User: The target is a DsrE family protein: MVVRRIVFVLNRAGTSESTATALELIERLLAGGHRVSVFAHDDAVTLSAGDGESARIVASLLRRGVHGAALDWVVERPAADALGVADRQAPGVIPGDHADLWAFIRHADVVLTPDGGA

The starting binder is a nanobody: QVQLQESGGGLVQAGGSLRLSCAASGGTFSDYAMGWFRQAPGKEREFVAASRWNGSPTYYADSVRGRFTISRDNAKNTVYLEMNSLKPEDTAVYYCAAQDPSYPGRMFPGFVDFWGQGTQVTVSS

Backbone model:
Amino acid sequence: MVVRRIVFVLNRAGTSESTATALELIERLLAGGHRVSVFAHDDAVTLSAGDGESARIVASLLRRGVHGAALDWVVERPAADALGVADRQAPGVIPGDHADLWAFIRHADVVLTPDGGA
Amino acid sequence: QVQLQESGGGLVQAGGSLRLSCAASGGTFSDYAMGWFRQAPGKEREFVAASRWNGSPTYYADSVRGRFTISRDNAKNTVYLEMNSLKPEDTAVYYCAAQDPSYPGRMFPGFVDFWGQGTQVTVSS
């Protein structure tokens, strides 16, 4: 099996249908043994924060295996600060910036932007 | 083959100190970000600390900042983690990691090229 690196760039909150689809696809890719990197910006920084269903899903995905499917979940720090969620991120979420996004893209086999973002 | 070997783990009382070492062999590590992750049973692997090849800049998880110090000796291909003021919450297996040189010093599990075998640290109250 060829392990792929898939990058998701997310910009919408968990109430979006495209966000729900993206989370389901991330789970399936990790179950398939692939590596997934998420860069969340704009409203998507709330997906991994607080007690909501999306945050529980993100936390569950991040708890997978010591050496198993590797999920990296980065939230853009200025957006998280502006929305008041920087301190409420699920364990394992990393505050970051566009340098992290560039590193993800540079190593990606596939880059997905489900919302057709900017 | 590149290999990372941790040492220095053990049992220590709360408030105590421990120094972990990670020796690298079988390759060139001069450019790699080197660092430490830890994992307690039933929890996610957690970033602890990282250092670039020249010893600076260093990065720490908020939970360990001010208590742990990462350093490296490039002549010996070795990275160290000095752990002070240890708490029961620091109990975990500690893993040494070497990350892809194209990444800017911050460590992600998905970008780690080489992992050590792990060394157990147990902090009793």
């Amino acid at each position: 099996m060829v392990v792929r690196r898939i990058v998701f760039v997310l910009n919408r909150a968990g109430t979006s249908e495209s966000t729900a689809t993206a989370l389901e696809l991330i789970e399936r890719l990790l179950a398939g043994g692939h590596r997934v990197s998420v860069f969340a910006h704009d409203d998507a920084v709330t997906l991994s924060a607080g007690d909501g269903e999306s945050a529980r899903i993100v936390a569950s995905l991040l708890r997978r295996g010591v050496h198993g499917a590797a999920l990296d979940w980065v939230v853009e720090r200025p957006a998280a600060d502006a929305l008041g969620v920087a301190d409420r991120q699920a364990p394992g979420v990393i505050p970051g910036d566009h340098a992290d996004l560039w590193a993800f893209i540079r190593h990606a086999d596939v880059v997905l932007t489900p919302d057709g973002g900017a | 083959q590149v290999q990372l070997q941790e040492s220095g783990g053990g049992l220590v009382q709360a408030g105590g100190s421990l120094r972990l070492s990670c020796a690298a062999s079988g390759g060139t590590f001069s450019d790699y970000a080197m660092g430490w992750f830890r994992q307690a049973p039933g929890k996610e692997r957690e970033f602890v600390a990282a250092s670039r090849w020249n010893g600076s800049p260093t990065y720490y998880a908020d939970s360990v900042r001010g208590r742990f110090t990462i350093s490296r000796d490039n002549a010996k291909n070795t990275v160290y983690l000095e752990m002070n003021s240890l708490k029961p919450e620091d109990t975990a297996v500690y893993y040494c990691a070497a990350q892809d040189p194209s990444y800017p010093g911050r460590m992600f599990p998905g970008f780690v090229d080489f992992w050590g075998q792990g060394t157990q640290v147990t902090v009793s109250s």

What is the site like?

Expert: It spans strands, helices and loops, mixing nonpolar target residues such as Val74, Ile94 and Phe104 with polar ones such as Arg35, Ser37 and Asp72. Numbering is sequential along each chain, not an antibody scheme. All structures and binding effects here are computed, not measured.

User: True or false: Phe108Ser with Gly110Tyr, in the nanobody's CDR3 loop, weakens binding.

Expert: True, predicted binding is weaker. Neither this variant nor the start settles into a reliable pose, so contacts cannot say why. The start remains the working design.

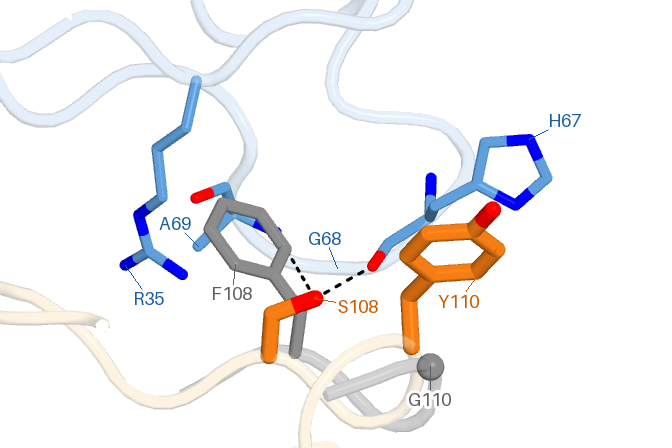
Phe108Ser and Gly110Tyr near target Arg35 and His67, with the old binder laid onto the new pose, old side chains gray, new ones orange and target residues blue. Each close-up shows one of several predicted models, with close polar atoms joined by dashes; the discussion ignores those that don't recur across predictions.

User: Suppose someone swaps in Gly110Ser and Phe111Leu. Is that an upgrade?

Expert: Yes, a large predicted upgrade, and this becomes the working design. A definite pose appears: Ser110 hydrogen-bonds to target Ser37 and Asp72, while Leu111 rests against target Ala103, Phe104 and His107. A small hydroxyl plausibly suits the polar strands, and leucine the nonpolar helix face, though neither substitution can take sole credit.

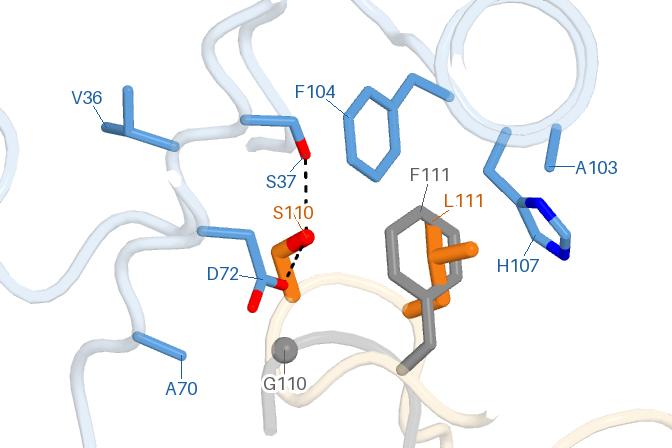
Gly110Ser and Phe111Leu with target Ser37, Asp72, Ala103, Phe104 and His107.

User: Real talk, is Phe108Ser with Leu111Phe bad news?

Expert: Yes, modelled binding suffers badly. In the working design, Phe108 lies against target Asp72, Val74, Ile94, Asp100 and Phe104. Serine probably cannot cover that patch, and phenylalanine may fit poorly in leucine's place. The variant has no dependable pose.

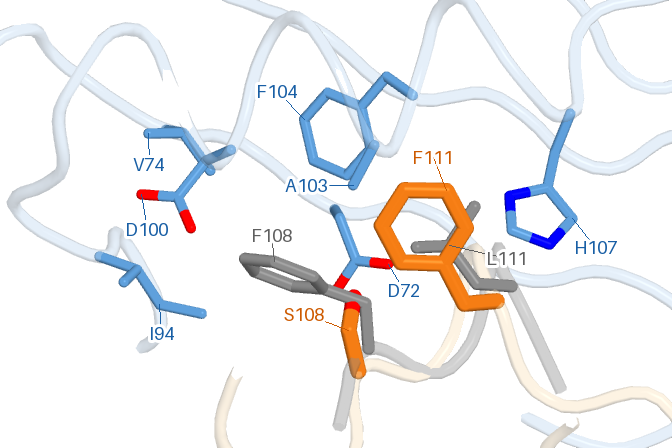
Phe108Ser and Leu111Phe laid onto the earlier pose, with target Val74, Ile94 and Phe104.

User: Do Tyr103Asn and Leu111Asn, both in CDR3, make the association less stable?

Expert: Yes, it is predicted to be far less stable. Asn103 meets target His107, which tyrosine only grazes, and binder Ser102 gains a backbone hydrogen bond to target Arg106. But Asn111 loses leucine's packing against target Ala103 and Phe104, which likely outweighs those gains.

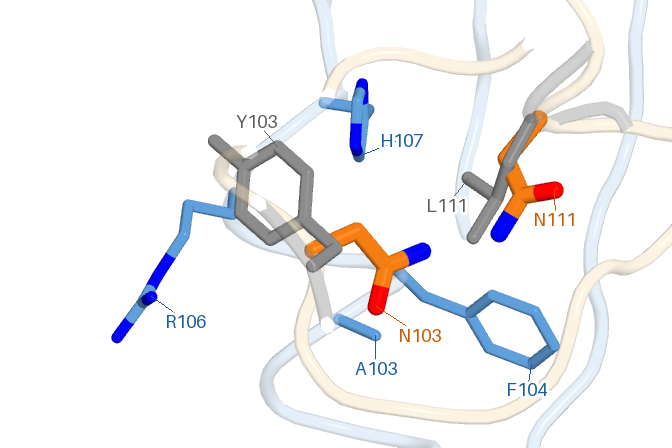
Tyr103Asn and Leu111Asn with target Ala103, Phe104, Arg106 and His107.

User: Is Tyr103Leu with Arg106Ile bad news for the binder?

Expert: Yes, very bad news for predicted binding, and no clear pose remains. Binder Arg106 ordinarily touches target Ile94 and forms a salt bridge with target Asp100. Isoleucine cannot supply that charge, though the loss of binder Tyr103 may also matter.

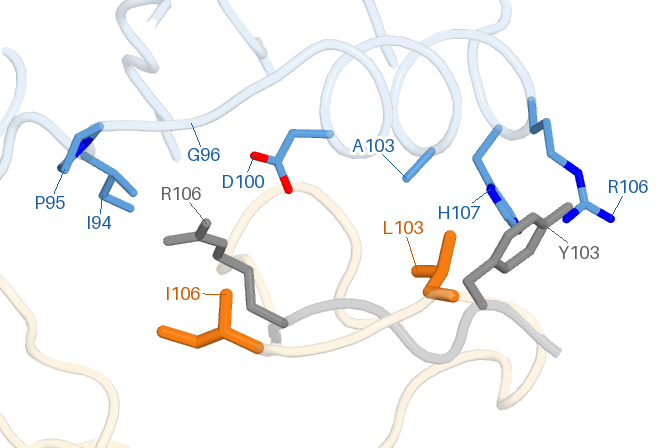
Tyr103Leu and Arg106Ile with target Ile94, Asp100 and His107.

User: True or false: Arg106Trp with Leu111Glu makes a weaker binder.

Expert: True, it is computed to be much weaker, with no settled pose. Tryptophan cannot keep the salt bridge to target Asp100, and glutamate brings charge to the nonpolar surface that Leu111 covers. Either could be responsible.

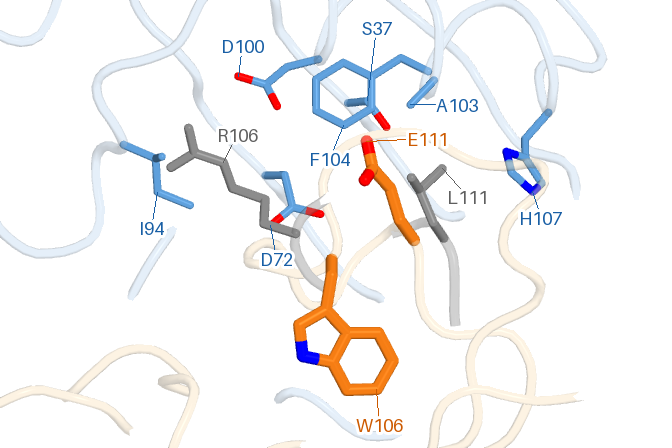
Arg106Trp and Leu111Glu laid onto the earlier pose, with target Asp100, Ala103 and Phe104.

User: Suppose Phe108His and Asp113Val go into CDR3. Is that an upgrade?

Expert: No, a steep predicted downgrade, and the pose becomes uncertain. Histidine is smaller and more polar than phenylalanine, so it may suit target Val74 and Ile94 less well. Valine also removes the charge that pairs binder Asp113 with target Arg5.

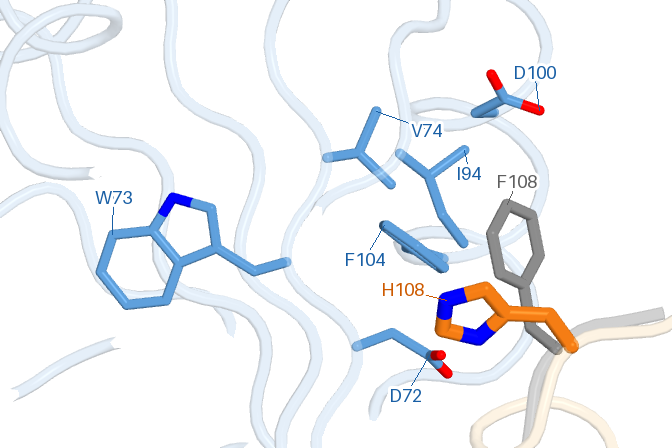
Phe108His laid onto the earlier pose, with target Val74, Ile94 and Phe104.

User: Plainly, is Leu111Ala alone bad news?

Expert: Yes, expected binding drops sharply, and the binder can no longer be placed reliably. Alanine is still nonpolar but is probably too short to reach target Ala103, Phe104 and His107 as leucine does. Size appears to count here.

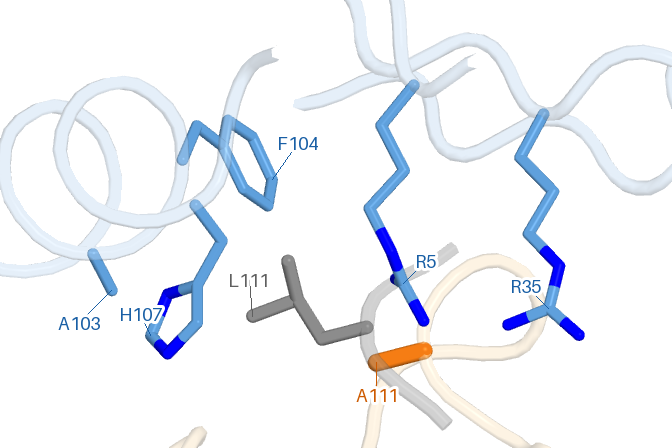
Leu111Ala with target Ala103, Phe104 and His107.

User: Do Tyr103Ser and Phe108Lys destabilize the association?

Expert: Yes, the modelled association is far less stable and lacks a trustworthy pose. Lysine would put a flexible, charged chain where a flat ring meets target Val74, Ile94 and Phe104. That seems costlier than losing Tyr103's glancing contact with target His107, but the effects are not separated.

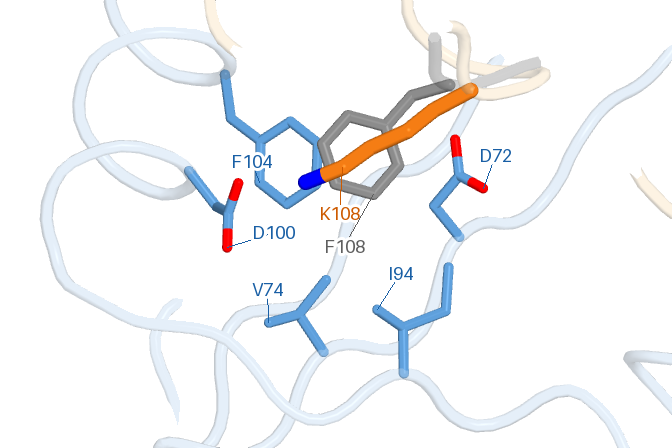
Phe108Lys laid onto the earlier pose, with target Val74, Ile94 and Phe104.

User: Is Pro101Ile, early in CDR3, bad news for binding?

Expert: No, it is good news: predicted binding improves, and Ile101 joins the working design. Neither residue touches the target steadily, and Leu111 even loses its contact with target His107, so contacts do not explain the gain. Removing proline may let the loop adjust its shape.

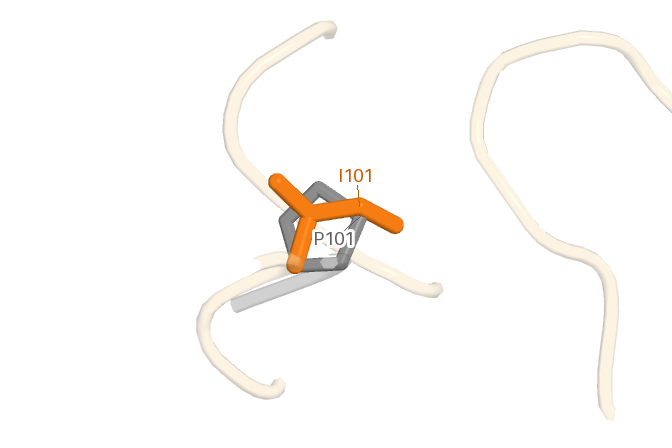
Pro101Ile, with no target residue close enough to draw.

User: True or false: Ser110Asp weakens binding.

Expert: True, predicted binding is far weaker, and no firm pose emerges. Ser110 hydrogen-bonds to target Ser37 and Asp72, with backbone hydrogen bonds to target Arg5 and Asp72. Aspartate would set a negative charge beside Asp72, probably repelling it and disrupting this network.

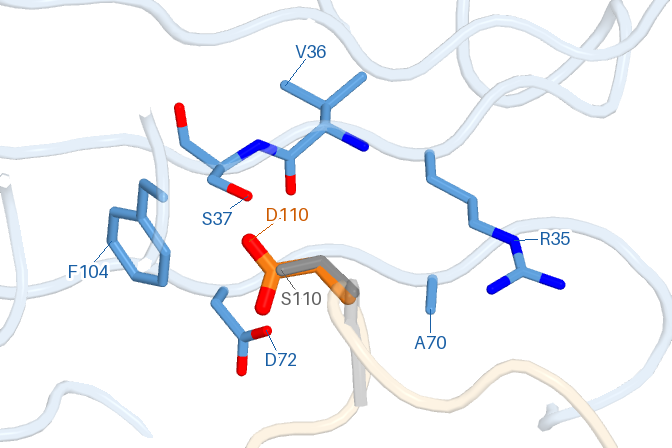
Ser110Asp laid onto the earlier pose, with target Ser37 and Asp72.

User: Suppose Phe108Ser goes in by itself. Is that an upgrade?

Expert: No, a large computed downgrade that leaves the pose unresolved. This time the loss belongs to position 108 alone. Its ring spans target strand residues Val74 and Ile94 and helix residues Asp100 and Phe104, apparently an anchor that serine cannot replace.

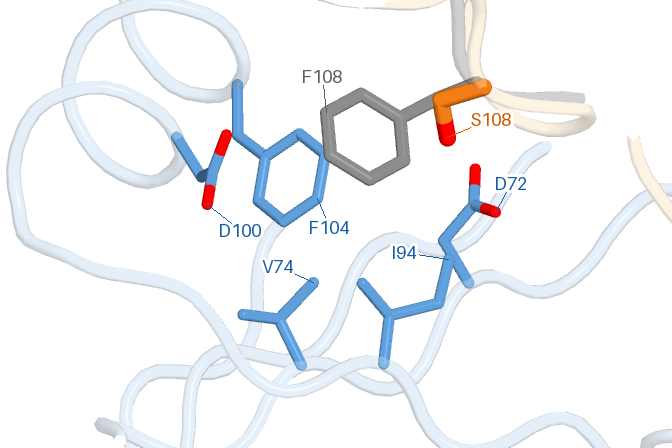
Phe108Ser laid onto the earlier pose, with target Val74, Ile94, Asp100 and Phe104.

User: Real talk, is Ser102Glu in CDR3 bad news?

Expert: No, it is neutral: predicted binding barely shifts, and the working design keeps serine. Both residues only brush target Arg106 and His107. Target Asp100 gains a hydrogen bond from binder Tyr103 but loses its salt bridge with binder Arg106, while binder Tyr103 and Leu111 shed some packing. These changes may roughly cancel.

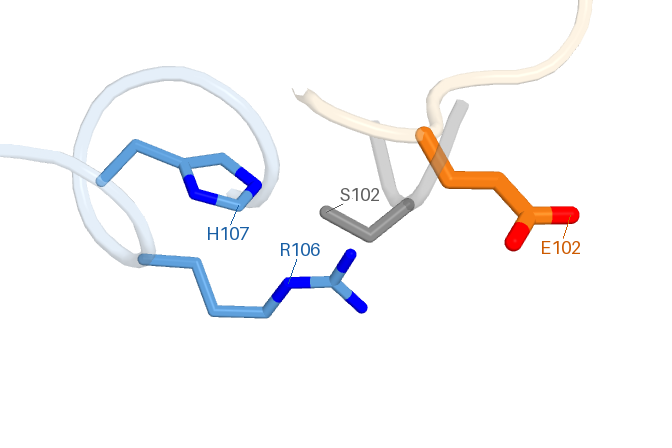
Ser102Glu with target Arg106 and His107.

User: Do Phe108His and Ser110Thr make the association less stable?

Expert: Yes, far less stable in the prediction. His108 hydrogen-bonds to target Asp100 but gives up target Val74 and Ile94. Thr110 keeps the bonds to target Ser37 and Asp72 and adds packing, while binder Asp113 loses a backbone hydrogen bond to target Arg35. Lost nonpolar contact is a likely cause, though threonine's extra methyl may also shift the loop.

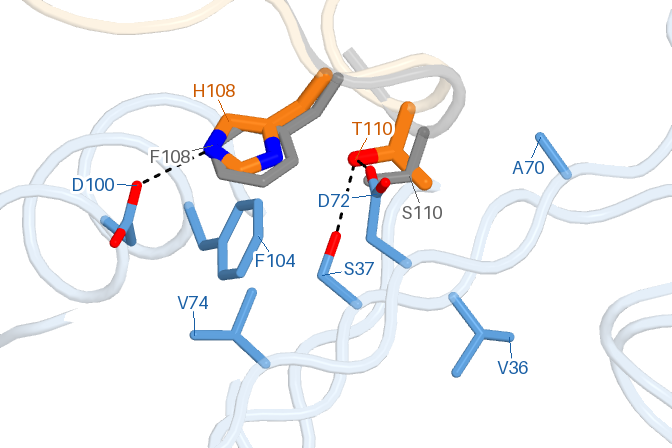
Phe108His and Ser110Thr with target Ser37, Asp72, Val74 and Asp100.

User: Is Pro109Ala with Val112Ala, in the same loop, bad news?

Expert: No, it is good news: modelled binding improves, and both enter the working design. Pro109 only leans on target Asp72, whereas Ala109 makes a backbone hydrogen bond to it, plausibly because alanine has the amide hydrogen that proline lacks. Ala112 retains valine's backbone bond to target Arg35. Either substitution could contribute.

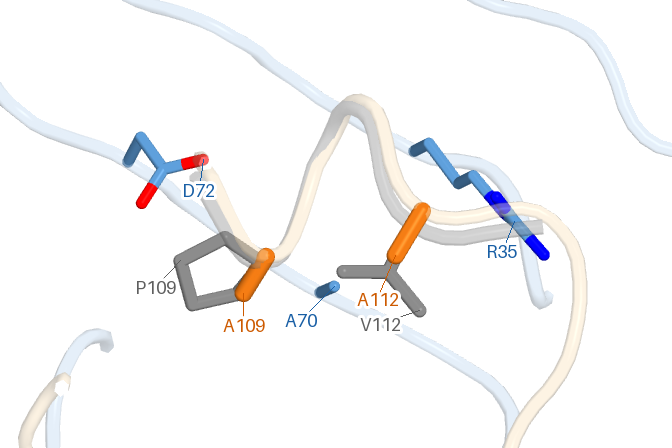
Pro109Ala and Val112Ala with target Arg35, Ala70 and Asp72.

User: True or false: Leu111Val with Ala112Asp makes a weaker binder.

Expert: True, it is predicted to be much weaker, without a convincing pose. Shorter, branched valine may not reach target Ala103 and Phe104. Aspartate may disturb the backbone bond to target Arg35, despite their opposite charges.

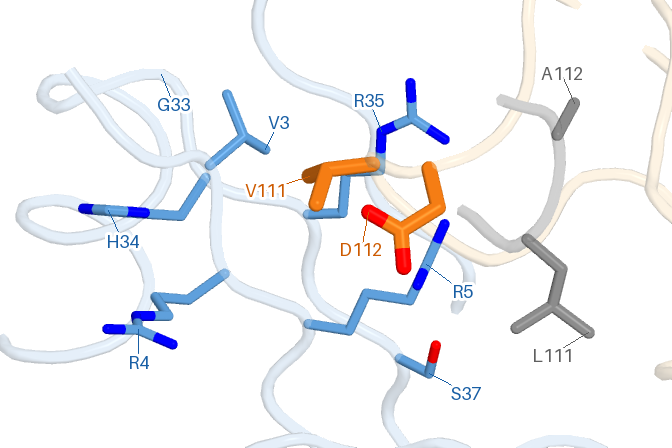
Leu111Val and Ala112Asp laid onto the earlier pose, with target Arg5, Arg35 and Ser37.

User: Which design is best overall?

Expert: The one carrying Pro101Ile, Pro109Ala, Gly110Ser, Phe111Leu and Val112Ala. Its interface is modelled with confidence, and it is predicted to bind far better than the start.

Its sequence is: QVQLQESGGGLVQAGGSLRLSCAASGGTFSDYAMGWFRQAPGKEREFVAASRWNGSPTYYADSVRGRFTISRDNAKNTVYLEMNSLKPEDTAVYYCAAQDISYPGRMFASLADFWGQGTQVTVSS

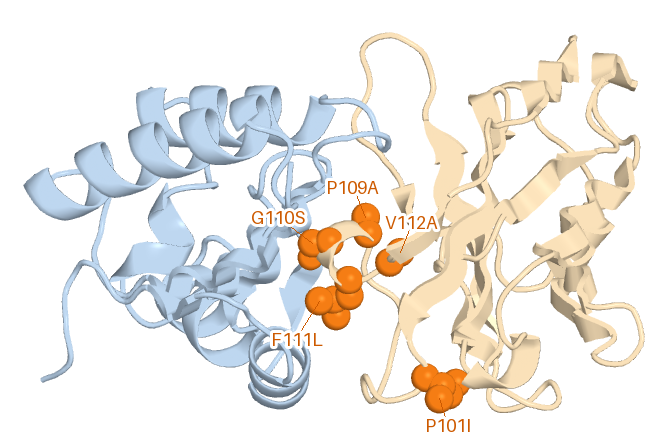
The final complex, with the target pale blue, the binder pale orange and side chains that differ from the start as orange spheres.

User: What does this target want from a binder?

Expert: The predictions favor a CDR3 with two sizeable nonpolar side chains flanking a small polar one. Phe108 covers target Val74, Ile94 and Phe104, Leu111 meets target Ala103 and Phe104, and Ser110 hydrogen-bonds to target Ser37 and Asp72. Single substitutions support the importance of all three.

They also favor isoleucine over proline at 101, and the pair of alanines at 109 and 112, which make backbone bonds to target Asp72 and Arg35. Acidic Asp113 pairs with target Arg5 and Arg35, although it is never varied alone. The framework adds untested contacts, including binder Arg45 and Tyr95 against target Val66.

The predictions argue against serine at 108, alanine at 111 and aspartate at 110. Polar or charged replacements at 108 and 111, and removing the charge of binder Arg106 or Asp113, also look best avoided, though most of that evidence comes from paired substitutions.